The site facing this nanobody is mostly a stretch of β-strands covered in charged and polar side chains, with only a few hydrophobic ones among them. Water already suits such a surface, so a binder has to replace the hydrogen bonds it displaces. The target is a cytosolic fatty-acid binding domain protein from Elasmobranchii, the sharks and rays. All structures and binding outcomes here are computed predictions, not laboratory measurements.

Target sequence: MAFNGKYELESQENFEPLMKALGLSDNIIEKYKDLSNVIELTQNGNSFQATYNYGSKAITNDFTIGQESEFLSFTGHRVKALAKLEGENKLVITMDGLTATMDLSGDKIIETMSNGEITAKKIWKRI

Starting nanobody: DVQLQASGGGSVQAGGSLRLSCVASQNISTFNLVGWYRQVPGSQRERVALIYKDDPKYAGSVEGRFTISRDNAKNSIYLQMNNLKPEDSAVYYCRARDYKIYWGQGTQVTVSS

Modelled complex:
């Protein structure tokens, strides 16, 4: 409910350093670093649907708080993920070696992704 | 690279109307995000209206008075501004986005009391 909406990417930082640390090649990083410009979120209680748009390509992942899910990454790999909701406004998603957060603040979502050493950040603004 | 040319600004009395036009140098029919932004001196550029795919959205201060549209055959984005108020005075910029953001050169709108 609170996360419902469509969001345009406003700014980002440290995407390339994090992707390099995860072992992605420079060619893959260059191809994808600027592609995602809109996310679409639907929340119904503890059930979420998140769609990331990468130009003409879109990736949709469904997940439920407290239940392990399988996410399709932007590189086409499937990873196991467990989401929890802290209060009403913060998602914390744990994957193998990575923690992602989405913190709803006003008309923006502050997204982070971290491997413990490098934290990438994206600011999304509600459309 | 896409170049955007904005036009249609001018001076008008409060309550009047203006129609802004933005012509792209290349085909932008596949761009999912097109819009209009405005800026007054000393402030940050603010969003006025945009179209995401086929769904227009408006800032609260202009909703019901402004209408954004696009004409893909003419590679153009429009902003119909009705019932203009002095606080609508600003430089207006069109914007189009695929993975990169392209900005038009501004067009001045001045609304007098």

Numbering runs sequentially along each chain, without an antibody scheme. At the start, the binder's CDR1 and CDR3 loops meet the target around Glu8, Leu35 and Asn37, while CDR2 covers its Lys6, Val38, Glu40 and Ile127.

## Variant 1: position 99

With glycine in place of Tyr99 in CDR3, the binder is predicted to hold more tightly than the starting design. The tyrosine rests against the target's Leu35, whereas glycine only grazes its Asp34 and Asn37. Lost packing does not explain a gain, but glycine may let the loop settle more comfortably. This becomes the running best.

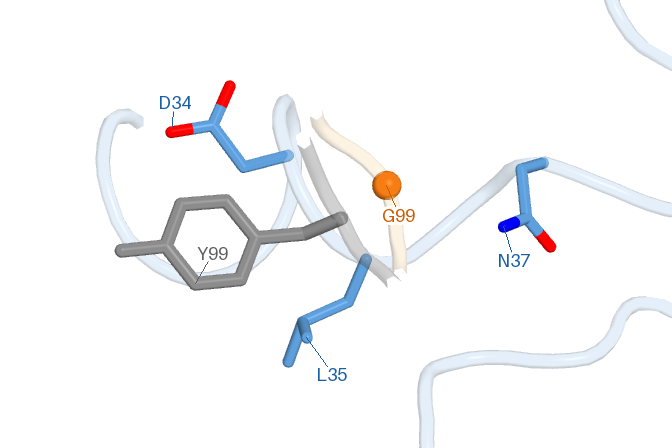
Glycine in place of Tyr99 near target Asp34, Leu35 and Asn37, with the old side chain gray, the new residue orange and the target blue. Each close-up shows one of several predicted models, with close polar atoms joined by dashes; some don't hold up in repeat predictions, and the text doesn't count them.

## Variant 2: positions 32, 33, 53 and 99

Threonine in place of Asn32, asparagine in place of Leu33, tyrosine in place of Lys53 and tyrosine in place of Gly99 are predicted to weaken binding greatly. No reliable complex emerges. The set removes Leu33's packing on target Glu8 and Val38 and Lys53's salt bridge to target Glu40, and either loss could matter.

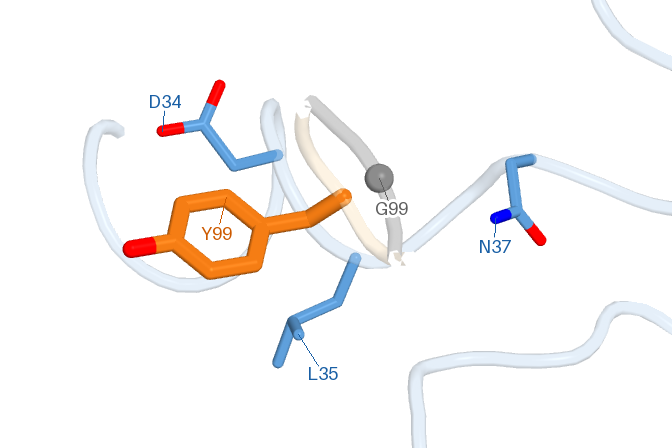
Tyrosine in place of Gly99, laid onto the earlier pose near target Asp34, Leu35 and Asn37.

## Variant 3: positions 33, 97, 99 and 100

Modeled here are serine in place of Leu33, tyrosine in place of Arg97, aspartate in place of Gly99 and leucine in place of Lys100, which appear to impair binding severely. The pose becomes uncertain. In the running best, CDR3's Arg97 pairs with target Glu8 and hydrogen-bonds to the backbone of target Leu9. Tyrosine cannot supply that charge, though the other replacements may share the blame.

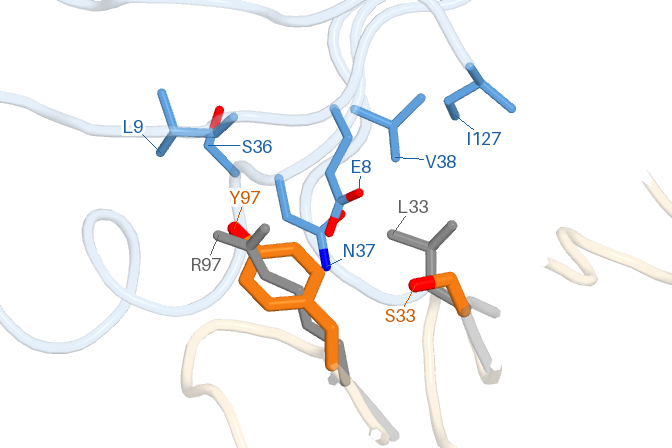
Tyrosine in place of Arg97 and serine in place of Leu33, laid onto the earlier pose near target Glu8, Leu9 and Val38.

## Variant 4: positions 52, 55, 98 and 99

For isoleucine in place of Tyr52, glutamate in place of Asp55, threonine in place of Asp98 and serine in place of Gly99, predicted affinity declines steeply. No dependable pose remains. Tyr52 is the leading suspect, since its ring lies across target Lys6, Val38, Glu40 and Ile127 while it hydrogen-bonds to target Glu40 and Asn53. The other replaced residues make only glancing contact.

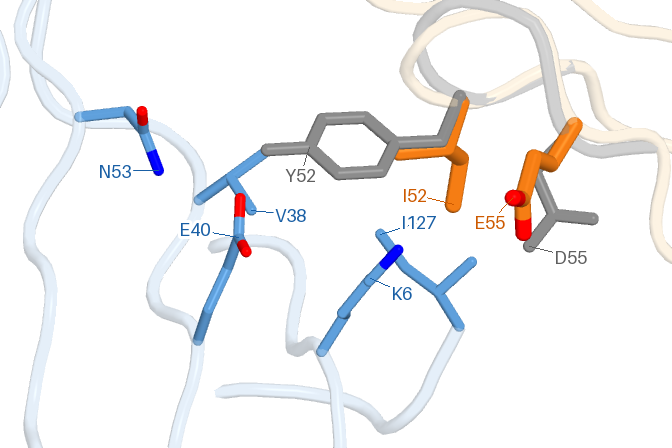
Isoleucine in place of Tyr52 and glutamate in place of Asp55, laid onto the earlier pose near target Lys6, Val38 and Glu40.

## Variant 5: position 95

With glutamine in place of Arg95 in CDR3, the binder is expected to lose affinity. Arginine forms a salt bridge with target Glu8, which the shorter, neutral glutamine hardly reaches. The binder's Tyr37 and Arg47 pick up contacts with that glutamate, and its Asn32 bonds to target Asn53, but Leu33 loses its packing. The new contacts apparently cannot make up for the charge pair.

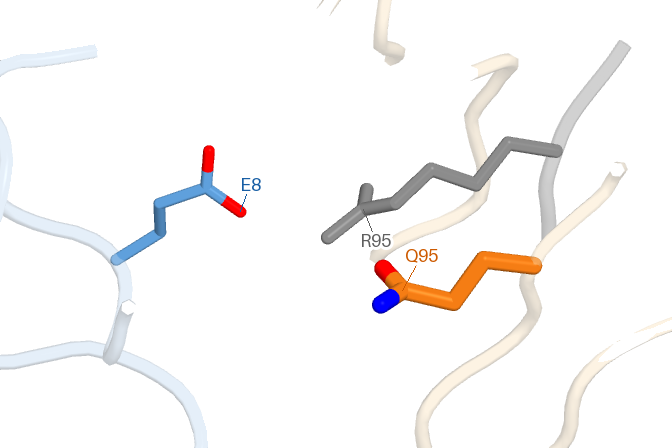
Glutamine in place of Arg95 beside target Glu8.

## Variant 6: positions 55, 57, 95 and 99

Tryptophan in place of Asp55, isoleucine in place of Lys57, histidine in place of Arg95 and lysine in place of Gly99 give a binder predicted to be far looser. It has no convincing placement. Histidine is short and mostly neutral, so it probably forfeits the bridge to target Glu8. Changes beside target Lys6 and Ile127 may add to the cost.

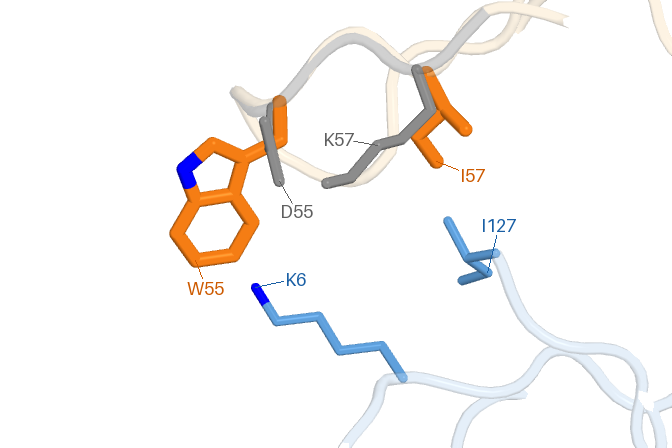
Isoleucine in place of Lys57 and tryptophan in place of Asp55, laid onto the earlier pose near target Lys6 and Ile127.

## Variant 7: position 34

Isoleucine in place of Val34 in CDR1 leaves predicted binding about as it is. Neither side chain makes steady contact with the target, which probably explains why the extra carbon matters little. The binder's Asn32 gains a hydrogen bond to target Asn37, but the running best stays the same.

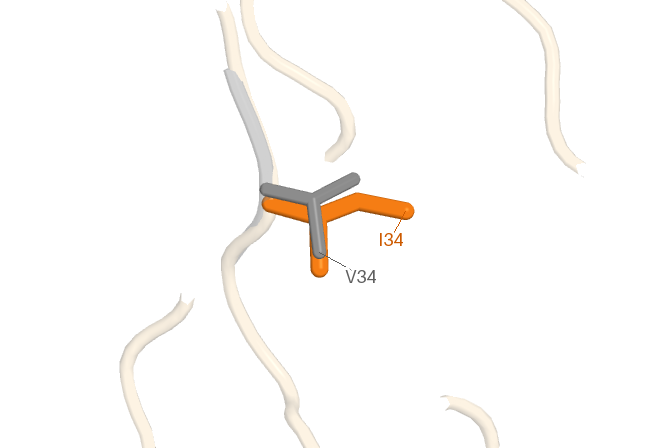
Isoleucine in place of Val34, with no target residue close enough to draw.

## Variant 8: positions 33, 97, 99 and 100

This model has tyrosine in place of Leu33, serine in place of Arg97, asparagine in place of Gly99 and glutamine in place of Lys100, and binding appears badly impaired. No trustworthy pose is found. Serine lacks Arg97's reach and charge, and tyrosine may crowd the spot where Leu33 meets target Glu8 and Val38.

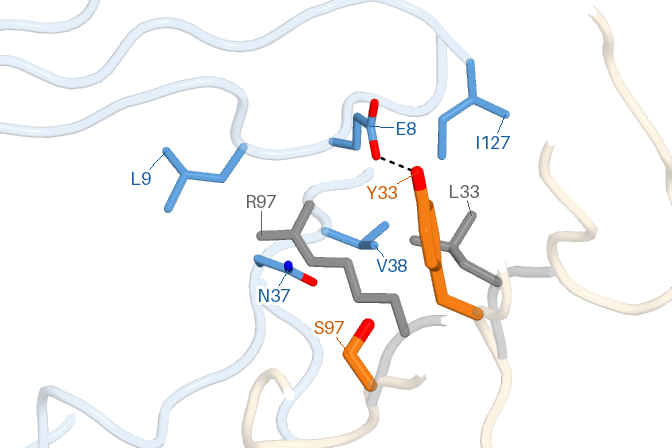
Tyrosine in place of Leu33 and serine in place of Arg97 near target Glu8, Leu9 and Val38.

## Variant 9: positions 50 and 100

Tyrosine in place of Leu50 and leucine in place of Lys100 bring a sharp decline in predicted affinity. The complex no longer takes a definite shape. CDR2's Leu50 sits against target Ile127, where a ring may be too bulky. Lys100 only brushes target Asp34, but its charge could still help.

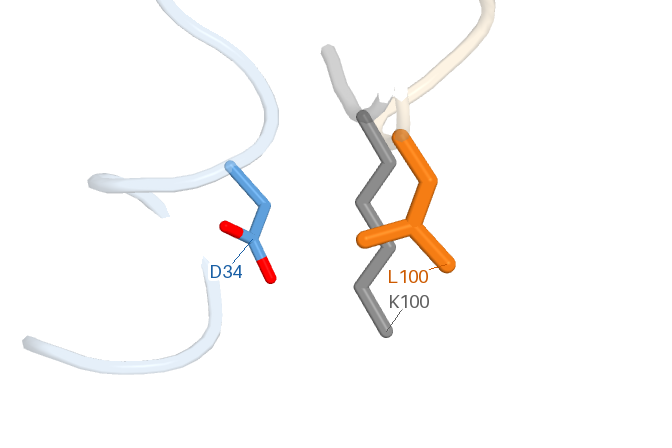
Leucine in place of Lys100, laid onto the earlier pose near target Asp34.

## Variant 10: positions 32 and 57

With valine in place of Asn32 and histidine in place of Lys57, the binder is expected to gain affinity. Asparagine only skims target Asn37, while valine packs against both that residue and target Asn53. Histidine keeps lysine's contact with target Ile127. The binder's Gly99 gains a backbone hydrogen bond to target Asn37, though Tyr52 loses its bond to target Asn53. A snugger fit around that Asn37 may explain the gain, and both replacements carry forward.

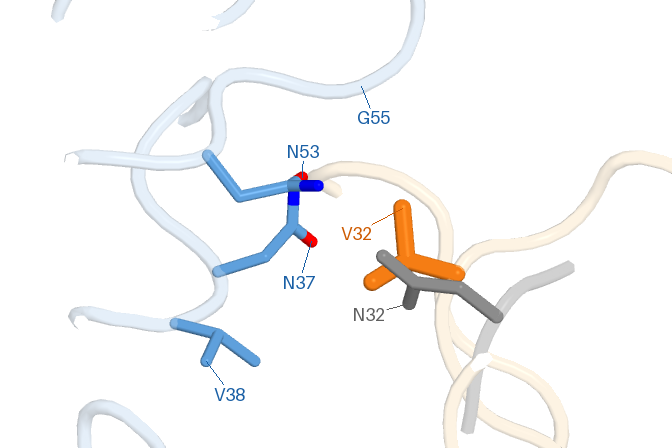
Valine in place of Asn32 among target Asn37, Val38, Asn53 and Gly55.

## Variant 11: positions 33, 34, 98 and 101

Isoleucine in place of Leu33, isoleucine in place of Val34, leucine in place of Asp98 and valine in place of Ile101 give a binder predicted to be tighter than the running best. Contacts at these positions hardly change: Ile33 still covers target Glu8 and Val38, Leu98 grazes target Asn37 and Gly55, and the others stay clear. Elsewhere, Arg97 gains packing on target Asn37 and Lys100 on target Asp34, while Val32 leaves target Asn53. The loops may be seating better, and the whole set carries forward.

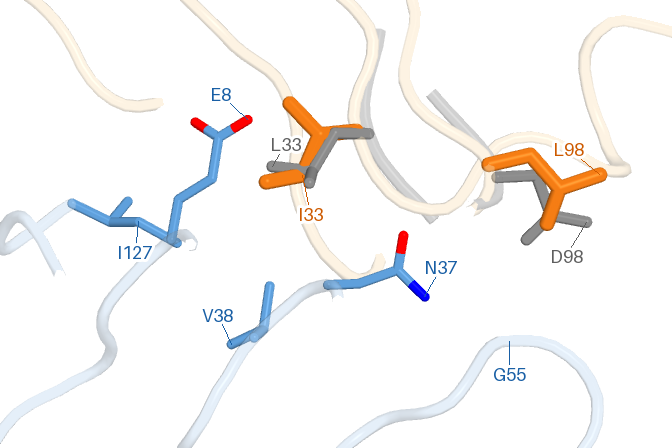
Isoleucine in place of Leu33 and leucine in place of Asp98 near target Glu8, Asn37, Val38 and Gly55.

## Variant 12: position 32

Proline in place of Val32 weakens predicted binding greatly. Valine's contact with target Asn37 disappears, along with the hydrogen bonds from Gly99 to that residue and from Arg97 to the backbone of target Ser36. Proline's rigid backbone may distort CDR1 and unsettle the neighboring CDR3.

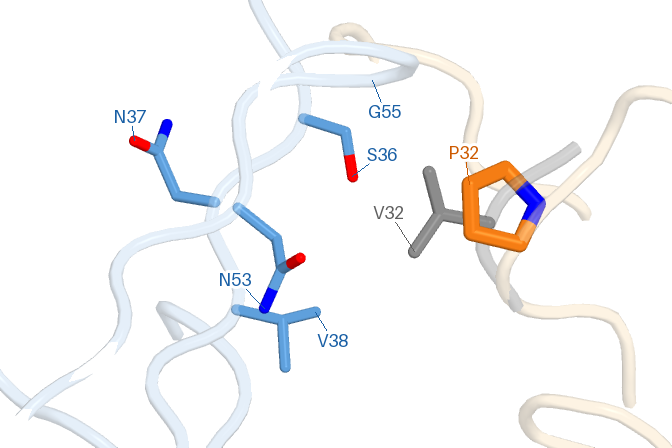
Proline in place of Val32 near target Ser36, Asn37 and Asn53.

## Variant 13: positions 50 and 99

Modeling arginine in place of Leu50 and tyrosine in place of Gly99 suggests severely impaired binding. Arginine trades packing on target Ile127 for a hydrogen bond to its backbone. Tyrosine leans on target Asp34, and the backbone bond to target Asn37 passes to Leu98. Val32, His57 and Arg97 all lose packing, so the larger side chains may be pushing the interface out of register.

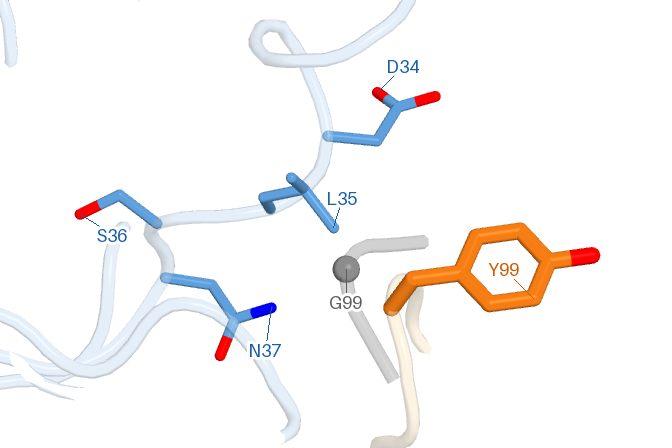
Tyrosine in place of Gly99 beside target Asp34, Leu35, Ser36 and Asn37.

## Variant 14: positions 32 and 95

For isoleucine in place of Val32 and isoleucine in place of Arg95, computed affinity falls steeply. The binder finds no settled position. Losing the salt bridge to target Glu8 seems the likelier cause, although extra bulk beside target Asn37 could contribute.

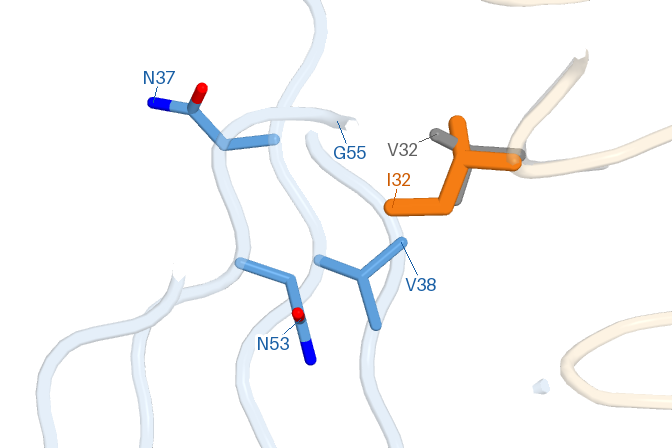
Isoleucine in place of Val32 near target Asn37, Val38, Asn53 and Gly55.

## Variant 15: positions 52, 95, 97 and 99

With methionine in place of Tyr52, isoleucine in place of Arg95, valine in place of Arg97 and alanine in place of Gly99, a large loss of affinity is expected. No credible pose survives. These nonpolar side chains can reproduce neither the arginines' bridges to target Glu8 nor the tyrosine's hydrogen bond to target Glu40.

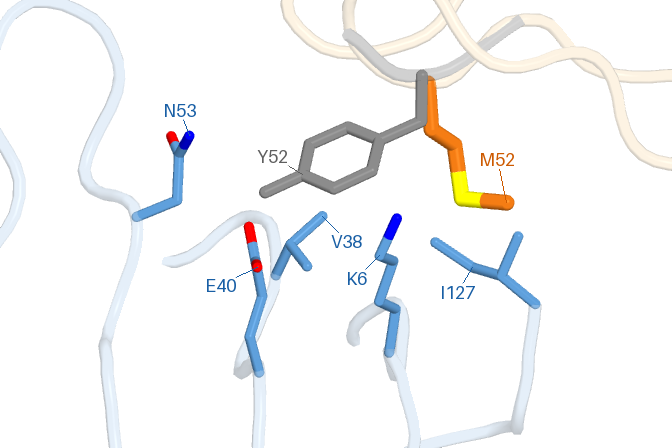
Methionine in place of Tyr52, laid onto the earlier pose near target Lys6, Val38, Glu40 and Ile127.

## Variant 16: position 95

Aspartate in place of Arg95 makes the binder far looser in the prediction. The salt bridge vanishes, and the new negative charge probably repels target Glu8. Ile33 also loses that glutamate, Arg47 its bond to the backbone of target Arg126, and Asp55 its salt bridge to target Lys6. New contacts from Val32 and Tyr52 do not compensate.

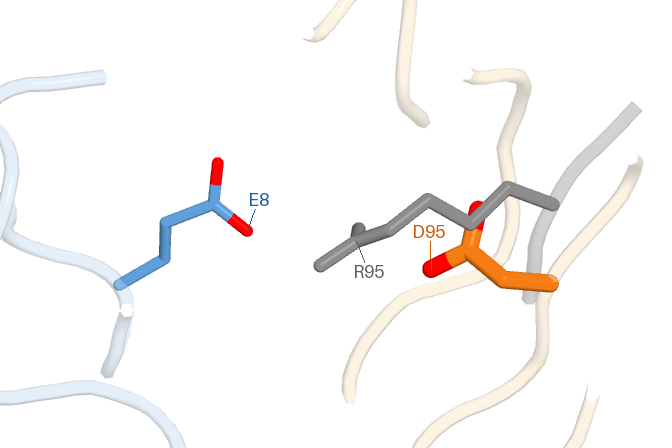
Aspartate in place of Arg95 near target Glu8.

## What the target wants

The best design is variant 11, predicted to bind far better than the start. It carries Val32, Ile33, Ile34, His57, Leu98, Gly99 and Val101.

Final nanobody: DVQLQASGGGSVQAGGSLRLSCVASQNISTFVIIGWYRQVPGSQRERVALIYKDDPHYAGSVEGRFTISRDNAKNSIYLQMNNLKPEDSAVYYCRARLGKVYWGQGTQVTVSS

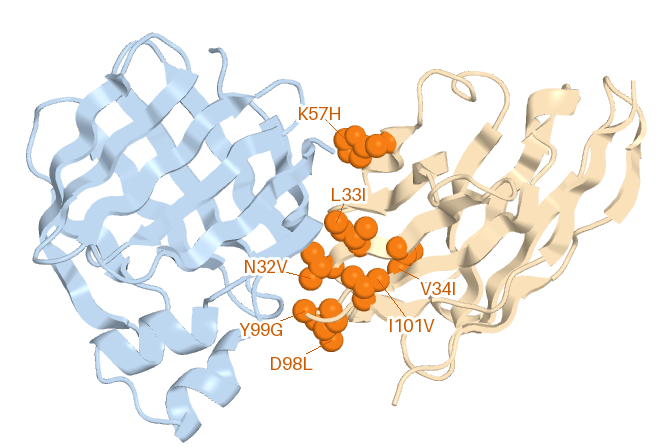
The final complex, with the target pale blue, the binder pale orange and side chains that differ from the start as orange spheres.

The predictions favor long, positive side chains facing target Glu8. The evidence is clearest for Arg95, while Arg97, which also bonds to the target's backbone, is only ever replaced alongside other residues. In CDR2, the favored design keeps Tyr52 and Lys53 at target Glu40, Asp55 opposite target Lys6, and Leu50 and His57 against target Ile127. Framework Arg47 holds the backbone of target Arg126.

Around target Asn37 and Val38, the predictions favor compact residues: valine at binder position 32, an aliphatic side chain at 33 and glycine at 99. They argue against proline at 32, tyrosine at 99 and a neutral or acidic residue at 95, and, less certainly, against extra bulk at 50.